# Shaping a minibinder against TonB

A proline sits within a beta strand of TonB, flanked by glutamine and isoleucines, on the surface addressed here. TonB is a bacterial energy transducer that powers nutrient uptake across the outer membrane, and the binder is a helical protein of 92 residues.

Target sequence: MPPRSDASHLNNPAPAYPALSRRLSEQGQVLLNVYILANGAVGEINLRRSSGYPRLDEAAMAAVQRWRYLPARRGGEPIPFWYVQPIIFALNR

Starting binder: MLSREEIREKLREKAEEILEENGSDMDPDEIVEHLGDIVFEAVREYDLDDDEAQQLMNFVVQFVEENDEFDEEVLEEFVERFLDELEEVLNQ

This is the structural model for those sequences.
């Protein structure tokens, strides 16, 4: 069973959109490799695919470092797992 | 608010553009990038906030991870399931 970041009790807010990036109209999606520990904490993050803007990439990594996940399970037991976490920075204005 | 059918047609047009421009050679990360363009469009069309946009993007990646090939049939399924997710976001 794969990890999940979106269970209601986890409170994983979207990364804060950097103010300078909003002013410069920088948008993009970031893909992160996230090593999720058996206890649901984030153990390691690396950049899988850049948004094209280092500021956005850094904001995504900083936010996900503080997220909590429901861990992956094998046979009912939690296990550590590498998960692909997308982060999107999109402007609606 | 646009009808489900109107949104479906917009999404189908975008999915067909992705197939025409990229063919079946794309790796999963490229497919995520291109399907993610639909989320950018939805954010602008419906004035979605950051958490709503993130919910749609999580669906995109999960869908790509569930599928081995991206042909017309799979993209039609994507459109229908994305519409379901979008309606959930908009009705909250």
């Amino acid at each position: 069973m794969p990890p999940r970041s979106d269970a209601s009790h986890l409170n994983n807010p979207a990364p804060a959109y950097p103010a300078l990036s909003r002013r410069l109209s920088e948008q993009g999606q970031v893909l992160l490799n996230v090593y999720i520990l058996a206890n649901g904490a984030v153990g390691e993050i690396n950049l899988r695919r850049s948004s094209g803007y280092p500021r956005l990439d850094e904001a995504a990594m900083a936010a996900v470092q503080r997220w909590r996940y429901l861990p992956a399970r094998r046979g009912g037991e939690p296990i550590p797992f590498w998960y692909v976490q997308p982060i999107i920075f999109a402007l609606n204005r | 608010m646009l009808s489900r059918e109107e949104i479906r047609e917009k999404l189908r047009e975008k999915a067909e553009e992705i197939l025409e421009e990229n063919g079946s050679d794309m790796d999963p990360d490229e497919i995520v990038e291109h399907l993610g363009d639909i989320v950018f469009e939805a954010v602008r069309e419906y004035d979605l906030d950051d958490d709503e946009a993130q919910q749609l993007m999580n669906f995109v990646v999960q869908f790509v991870e569930e599928n081995d090939e991206f042909d017309e049939e799979v993209l039609e399924e994507f459109v229908e399931r994305f519409l379901d997710e979008l309606e959930e976001v908009l009705n909250q």

All structures and binding effects here come from calculation, with no measurement behind them.

The binder's second and third helices, with the loop between them, face the site around TonB's Pro86. Each mutant is built on the best design so far and compared with it. Replacements are always in the binder.

## Mutant 1

What does Phe40Lys/Met57Lys do?

Result: Computed binding goes down sharply, and no reliable complex emerges. The binder's Phe40 originally lies against TonB's Gln27, Gly28, Gln29, Ile88 and Ala90, while its Met57 covers TonB's Gln29, Pro86 and Ile88. Burying charges on this largely nonpolar patch is probably costly, though either lysine could be responsible.

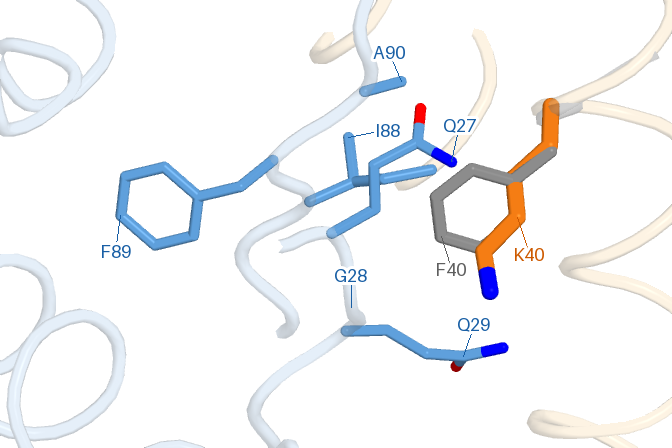
Phe40Lys overlaid on the earlier pose near TonB's Gly28, Ile88 and Ala90, with the old side chain gray, the new one orange and target residues blue. Each close-up shows one of several predicted models, with close polar atoms joined by dashes; the discussion ignores those that don't recur across predictions.

## Mutant 2

How does Val39Phe/Asp47Asn/Val61Met fare?

Result: Computed binding drops a long way, leaving the placement uncertain. Beforehand, the valines rest on TonB's Ile88 and Pro86, respectively, and the aspartate hydrogen-bonds to its Asn92. Larger side chains may crowd the strand, but the replacements cannot be judged separately.

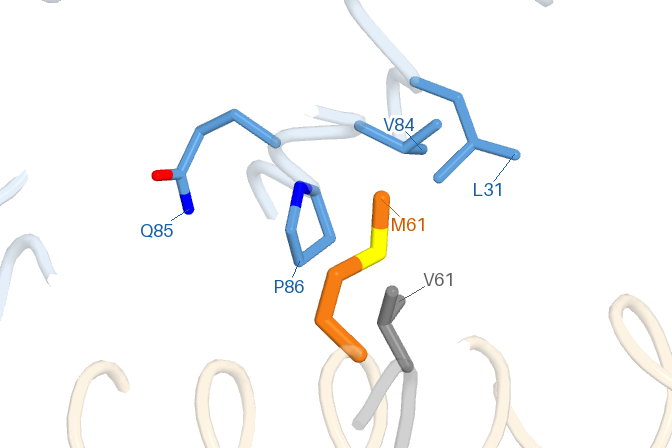
Val61Met overlaid on the earlier pose near TonB's Val84, Gln85 and Pro86.

## Mutant 3

Each replacement in Ile31Val/Val43Leu/Asp47Glu adds or removes one carbon. What follows?

Result: A large fall in computed binding. Val43 fits against TonB's Ala90 and Asn92, whereas leucine only grazes Ile88 and Asn92. Glu47 still touches the target's Asn92 but lacks the aspartate's hydrogen bond. Binder position 31 makes no lasting contact in either form.

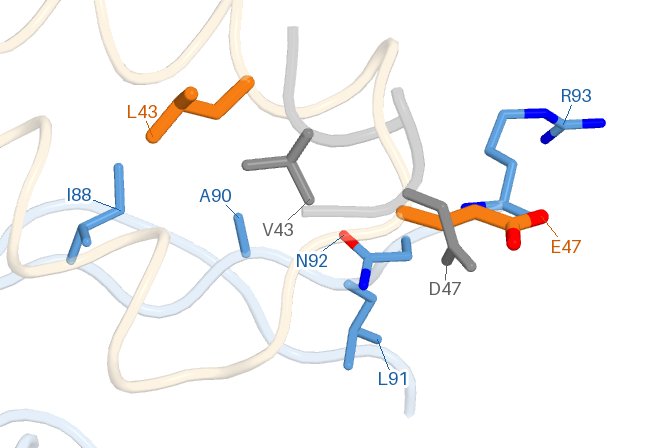
Val43Leu and Asp47Glu beside TonB's Ile88, Ala90 and Asn92.

## Mutant 4

What is the effect of Leu48Glu/Ala53Pro?

Result: Computed binding goes far down, with no dependable arrangement of the chains. In the best design so far, Leu48's backbone hydrogen-bonds to TonB's Asn92, and Ala53 brushes TonB's Ile88. Proline may distort the third helix, and glutamate may unsettle the loop before it.

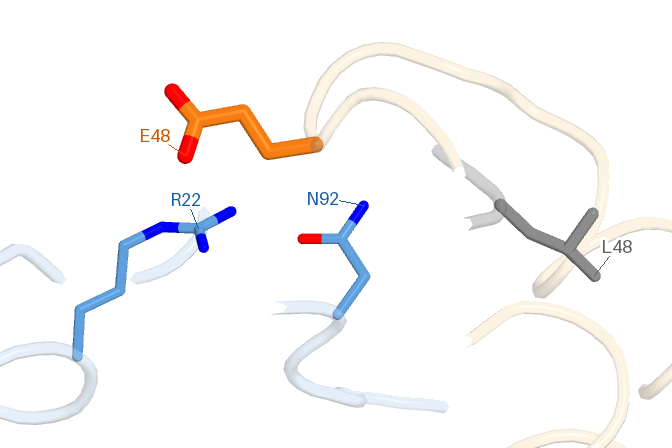
Leu48Glu overlaid on the earlier pose near TonB's Arg22 and Asn92.

## Mutant 5

What happens with Gln54Trp alone?

Result: Computed binding falls steeply, and the docking becomes doubtful. The glutamine packs against TonB's Ile87 and hydrogen-bonds to the backbone of Pro86 and Ile88. Its amide can both donate and accept hydrogen bonds, which suits an exposed strand edge. Tryptophan's bulky ring presumably cannot reproduce that pairing.

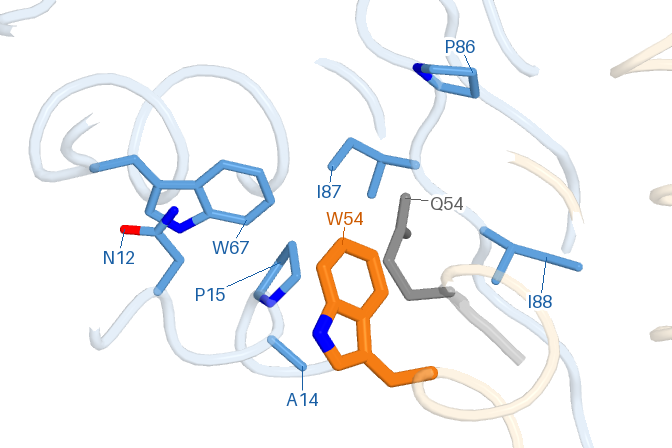
Gln54Trp among TonB's Trp67, Pro86, Ile87 and Ile88.

## Mutant 6

Where does Glu16Arg/Val32Ile/Phe63Val lead?

Result: Computed binding goes up, and this becomes the best design so far. Val32 only skims TonB's Gln29 and Leu31, but the longer isoleucine settles on Pro86. The binder's Glu65 gains contact with TonB's Tyr83, while its Glu33 loses a backbone hydrogen bond to TonB's Gln29. Binder positions 16 and 63 have no steady target contact, yet may contribute through the fold.

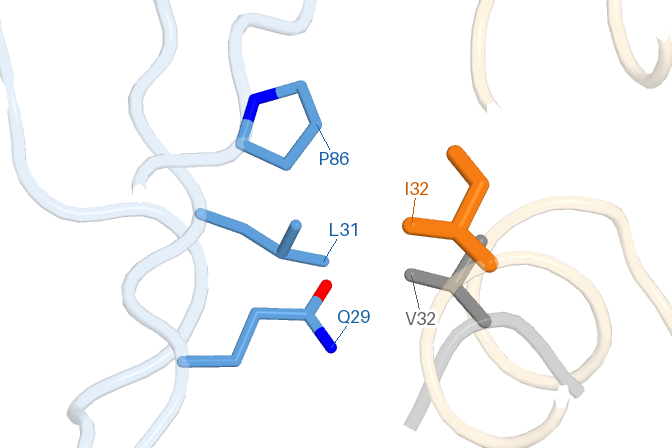
Val32Ile near TonB's Gln29, Leu31 and Pro86.

## Mutant 7

How does the design respond to Ile32His/Gly36Asn/Val43Gln?

Result: Down goes computed binding, by a wide margin, and no convincing complex forms. The isoleucine covers TonB's Pro86, the glycine lies close to Gln29 and Ile88, and the valine meets Ala90 and Asn92. Larger polar groups probably fit these close quarters poorly.

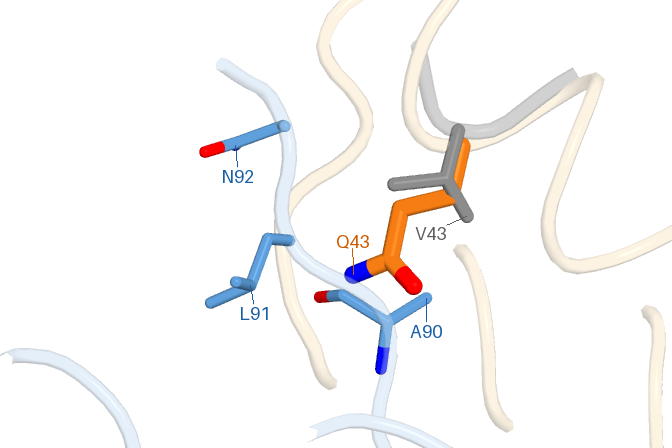
Val43Gln overlaid on the earlier pose near TonB's Ala90, Leu91 and Asn92.

## Mutant 8

What does Ala53Glu change?

Result: Computed binding goes down heavily, with no trustworthy pose. The alanine makes only glancing contact with TonB's Ile88, so little packing is there to lose. More likely, a longer, charged side chain cannot be accommodated beside that hydrophobic residue.

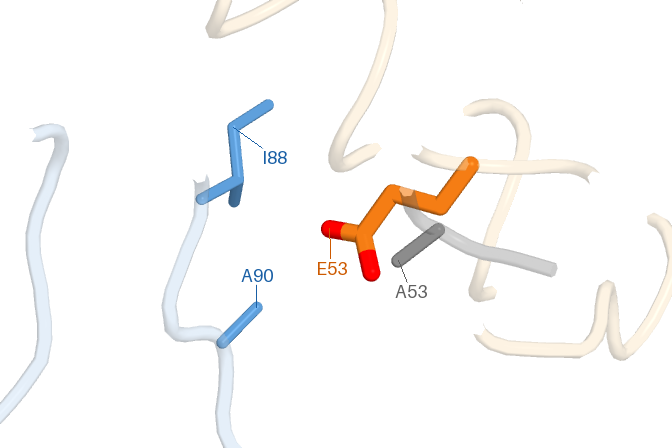
Ala53Glu near TonB's Ile88 and Ala90.

## Mutant 9

What comes of Asp29Trp/Asp47Ser?

Result: Computed binding goes down. Like the aspartate, the binder's Trp29 packs against TonB's Leu31 and Arg48. It also reaches Val84, but cannot keep the salt bridge to Arg48. The shorter Ser47 loses the hydrogen bond to TonB's Asn92. Extra packing apparently fails to repay the lost polar contacts.

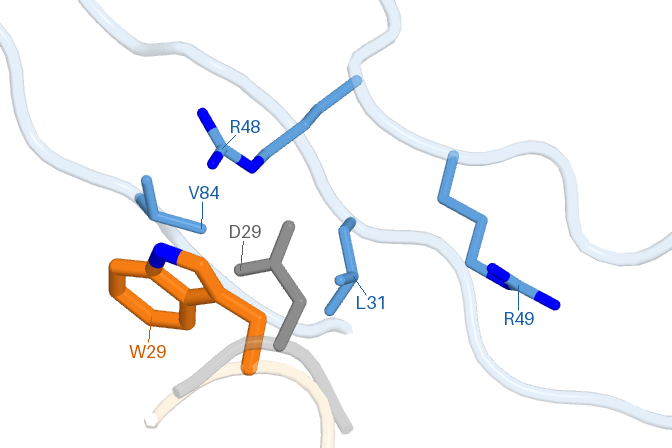
Asp29Trp beside TonB's Leu31, Arg48 and Val84.

## Mutant 10

And Asp47Glu/Asp51Thr?

Result: Computed binding holds about level, so the best design so far stays. Glu47 is hydrogen-bonded to TonB's Asn92, now through its own backbone. Thr51 gives up the aspartate's bond to the backbone of TonB's Ala14, which therefore seems dispensable here. Tolerance of Glu47 also casts suspicion on the other replacements in mutant 3, although the background differs.

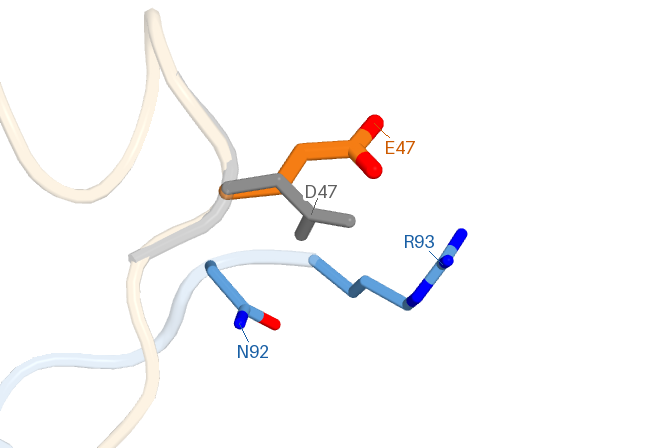
Asp47Glu beside TonB's Asn92 and Arg93.

## Mutant 11

What does Ala15Val/Asp51Asn bring?

Result: A rise in computed binding, and both replacements are carried forward. Asn51 keeps the hydrogen bond to the backbone of TonB's Ala14, while binder position 15 remains off the interface. The binder's Val61 now touches TonB's Tyr83, and its Gln62 bonds to TonB's Asp6. A neutral amide may suit the backbone contact, but the valine could also be helping.

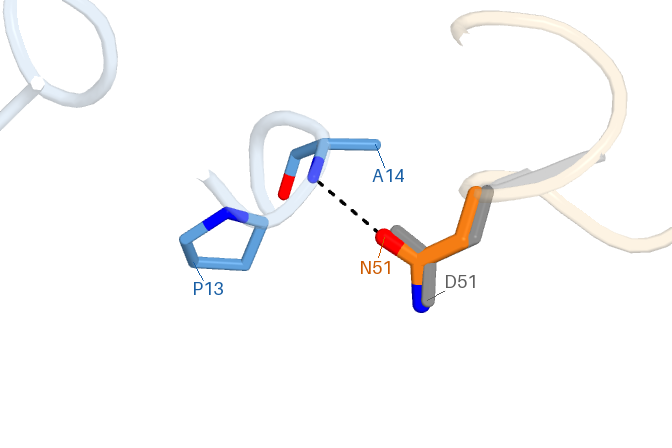
Asp51Asn beside TonB's Pro13 and Ala14.

## Mutant 12

How does Asp47Gln/Gln54Met compare?

Result: Computed binding declines. Gln47 retains a hydrogen bond to TonB's Asn92, through that residue's backbone. Met54 packs against TonB's Ala14 and Ile87, but loses the glutamine's contact with Trp67 and its bonds to the Pro86 and Ile88 backbone. That loss is the likelier cause, since methionine offers similar length without an amide.

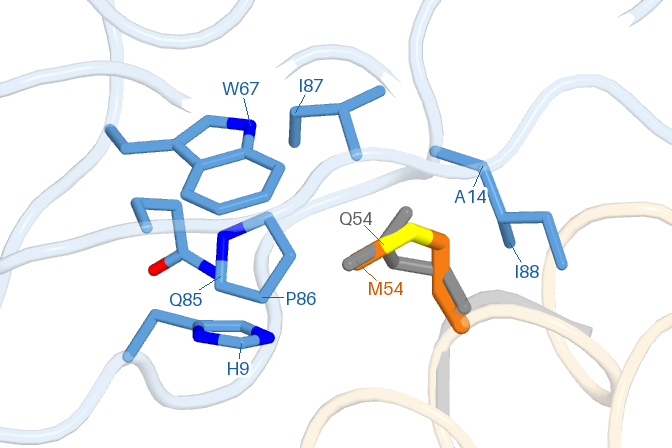
Gln54Met among TonB's Ala14, Trp67, Pro86, Ile87 and Ile88.

## Mutant 13

What happens when Val61Ala shortens a side chain?

Result: Computed binding goes up, giving a new best design so far. The alanine stays against TonB's Pro86 but lets go of Tyr83. Meanwhile, the binder's Gln54 gains contact with TonB's Ala14, and its Glu65 with TonB's Pro2 and Phe81. The smaller, helix-friendly residue may let the third helix sit closer.

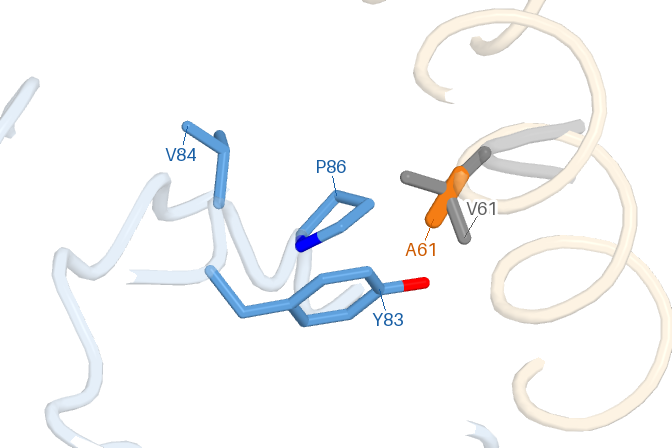
Val61Ala beside TonB's Tyr83, Val84 and Pro86.

## Mutant 14

What is the outcome of Leu48Pro/Gln54Ile?

Result: Computed binding plunges, and the binder has no well-defined position. Isoleucine cannot supply the glutamine's hydrogen bonds to TonB's strand. Proline, rigid and lacking a backbone NH, could disturb the loop's bond to TonB's Asn92. Either might be enough.

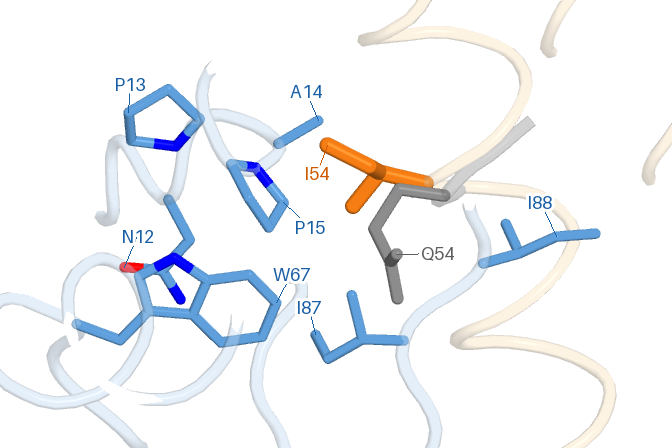
Gln54Ile overlaid on the earlier pose near TonB's Ala14, Trp67, Ile87 and Ile88.

## Mutant 15

What does Asn58Ser do?

Result: Computed binding is essentially unchanged, and the asparagine is kept. Serine also hydrogen-bonds to TonB's Gln85, suggesting that either small polar group serves. The binder's Gln62 loses its bond to TonB's Asp6 at no evident cost.

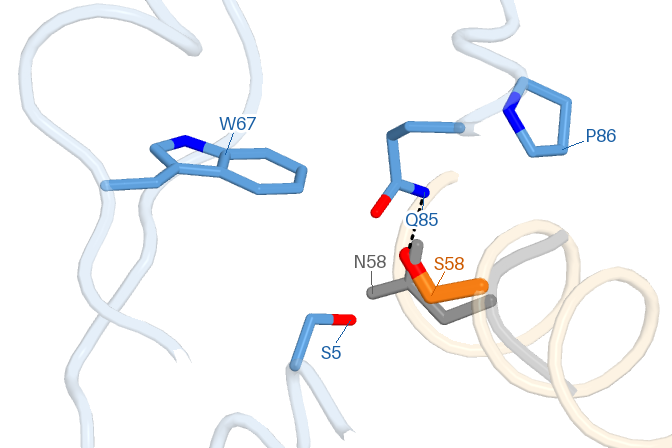
Asn58Ser near TonB's Gln85 and Pro86.

## Mutant 16

Gln54Glu keeps the shape and changes the chemistry. What follows?

Result: Computed binding goes down drastically, with no credible complex. Glutamate can accept hydrogen bonds but, when charged, cannot donate them as glutamine does. It would probably leave a carbonyl on TonB's strand unpartnered while burying a charge near Trp67 and Ile87.

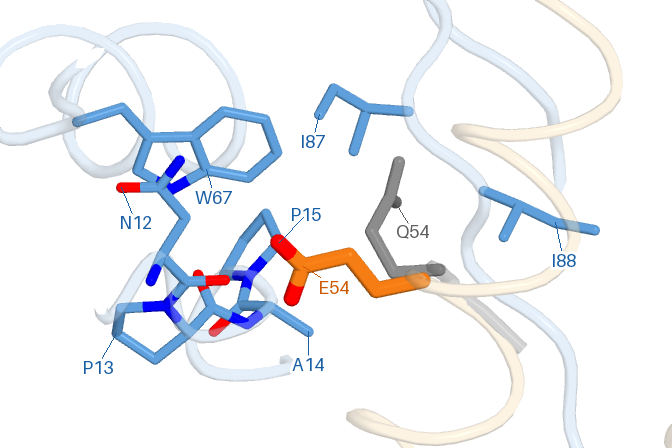
Gln54Glu overlaid on the earlier pose near TonB's Trp67, Ile87 and Ile88.

## Mutant 17

How does Val43His/Gln54Tyr turn out?

Result: Computed binding goes down a great deal. His43 packs along TonB's Ala90, Leu91 and Asn92, adding hydrogen bonds to Asn92 and the Ala90 backbone. Tyr54, however, keeps only the contact with TonB's Trp67. The binder's Phe40 gains TonB's Gln27, while its Glu65 loses TonB's Phe81. The missing strand bonds probably outweigh the new contacts, though histidine is never tested alone.

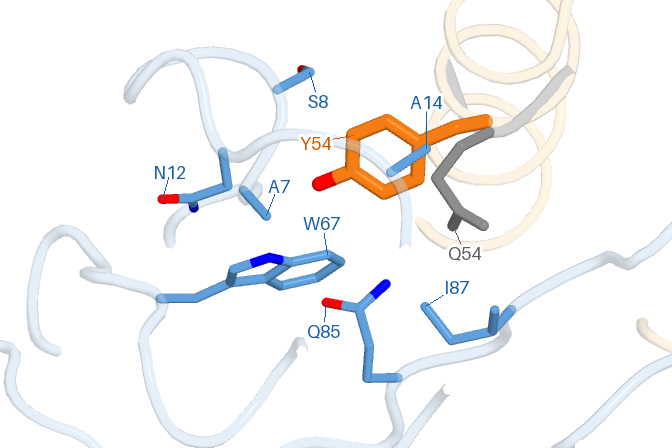
Gln54Tyr near TonB's Ala14, Trp67 and Ile87.

## The resulting design

Mutant 13 is the best overall, carrying Ala15Val/Glu16Arg/Val32Ile/Asp51Asn/Val61Ala/Phe63Val. Its computed binding is far above that of the start, and its interface is predicted with confidence.

Final binder: MLSREEIREKLREKVREILEENGSDMDPDEIIEHLGDIVFEAVREYDLDDNEAQQLMNFVAQVVEENDEFDEEVLEEFVERFLDELEEVLNQ

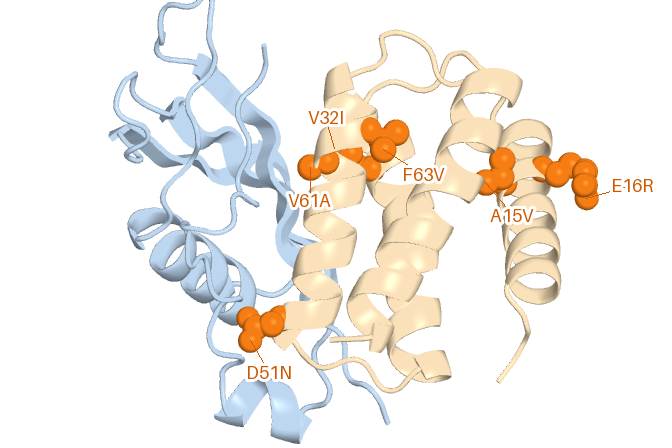
The whole final complex, with TonB pale blue, the binder pale orange and side chains that differ from the start as orange spheres.

## What TonB wants from a binder

Above all, the predictions favor glutamine at binder position 54, pairing with the backbone of TonB's Pro86 and Ile88. Every mutant that replaces it has lower computed binding, and tryptophan and glutamate each have that effect alone.

Around it, they favor close nonpolar packing from the binder's Ile32, Val39, Phe40, Val43 and Met57 over the strand carrying TonB's Pro86, Ile88 and Ala90, though these positions are tested only in combinations. Single replacements support keeping alanine at binder positions 53 and 61.

At the rim, the favored design places Asp29, Glu33 and Asp50 opposite TonB's Arg48, Arg49 and Arg22, respectively, although only the first is varied. The binder's Asp47 and Leu48 backbone hold TonB's Asn92, Asn51 meets the target's Ala14 backbone, and position 58 can offer asparagine or serine to the target's Gln85.

The predictions argue against charge or extra bulk over the nonpolar strand, against proline in the contacting loop or helix, and against trading the central glutamine's hydrogen bonds for contacts elsewhere.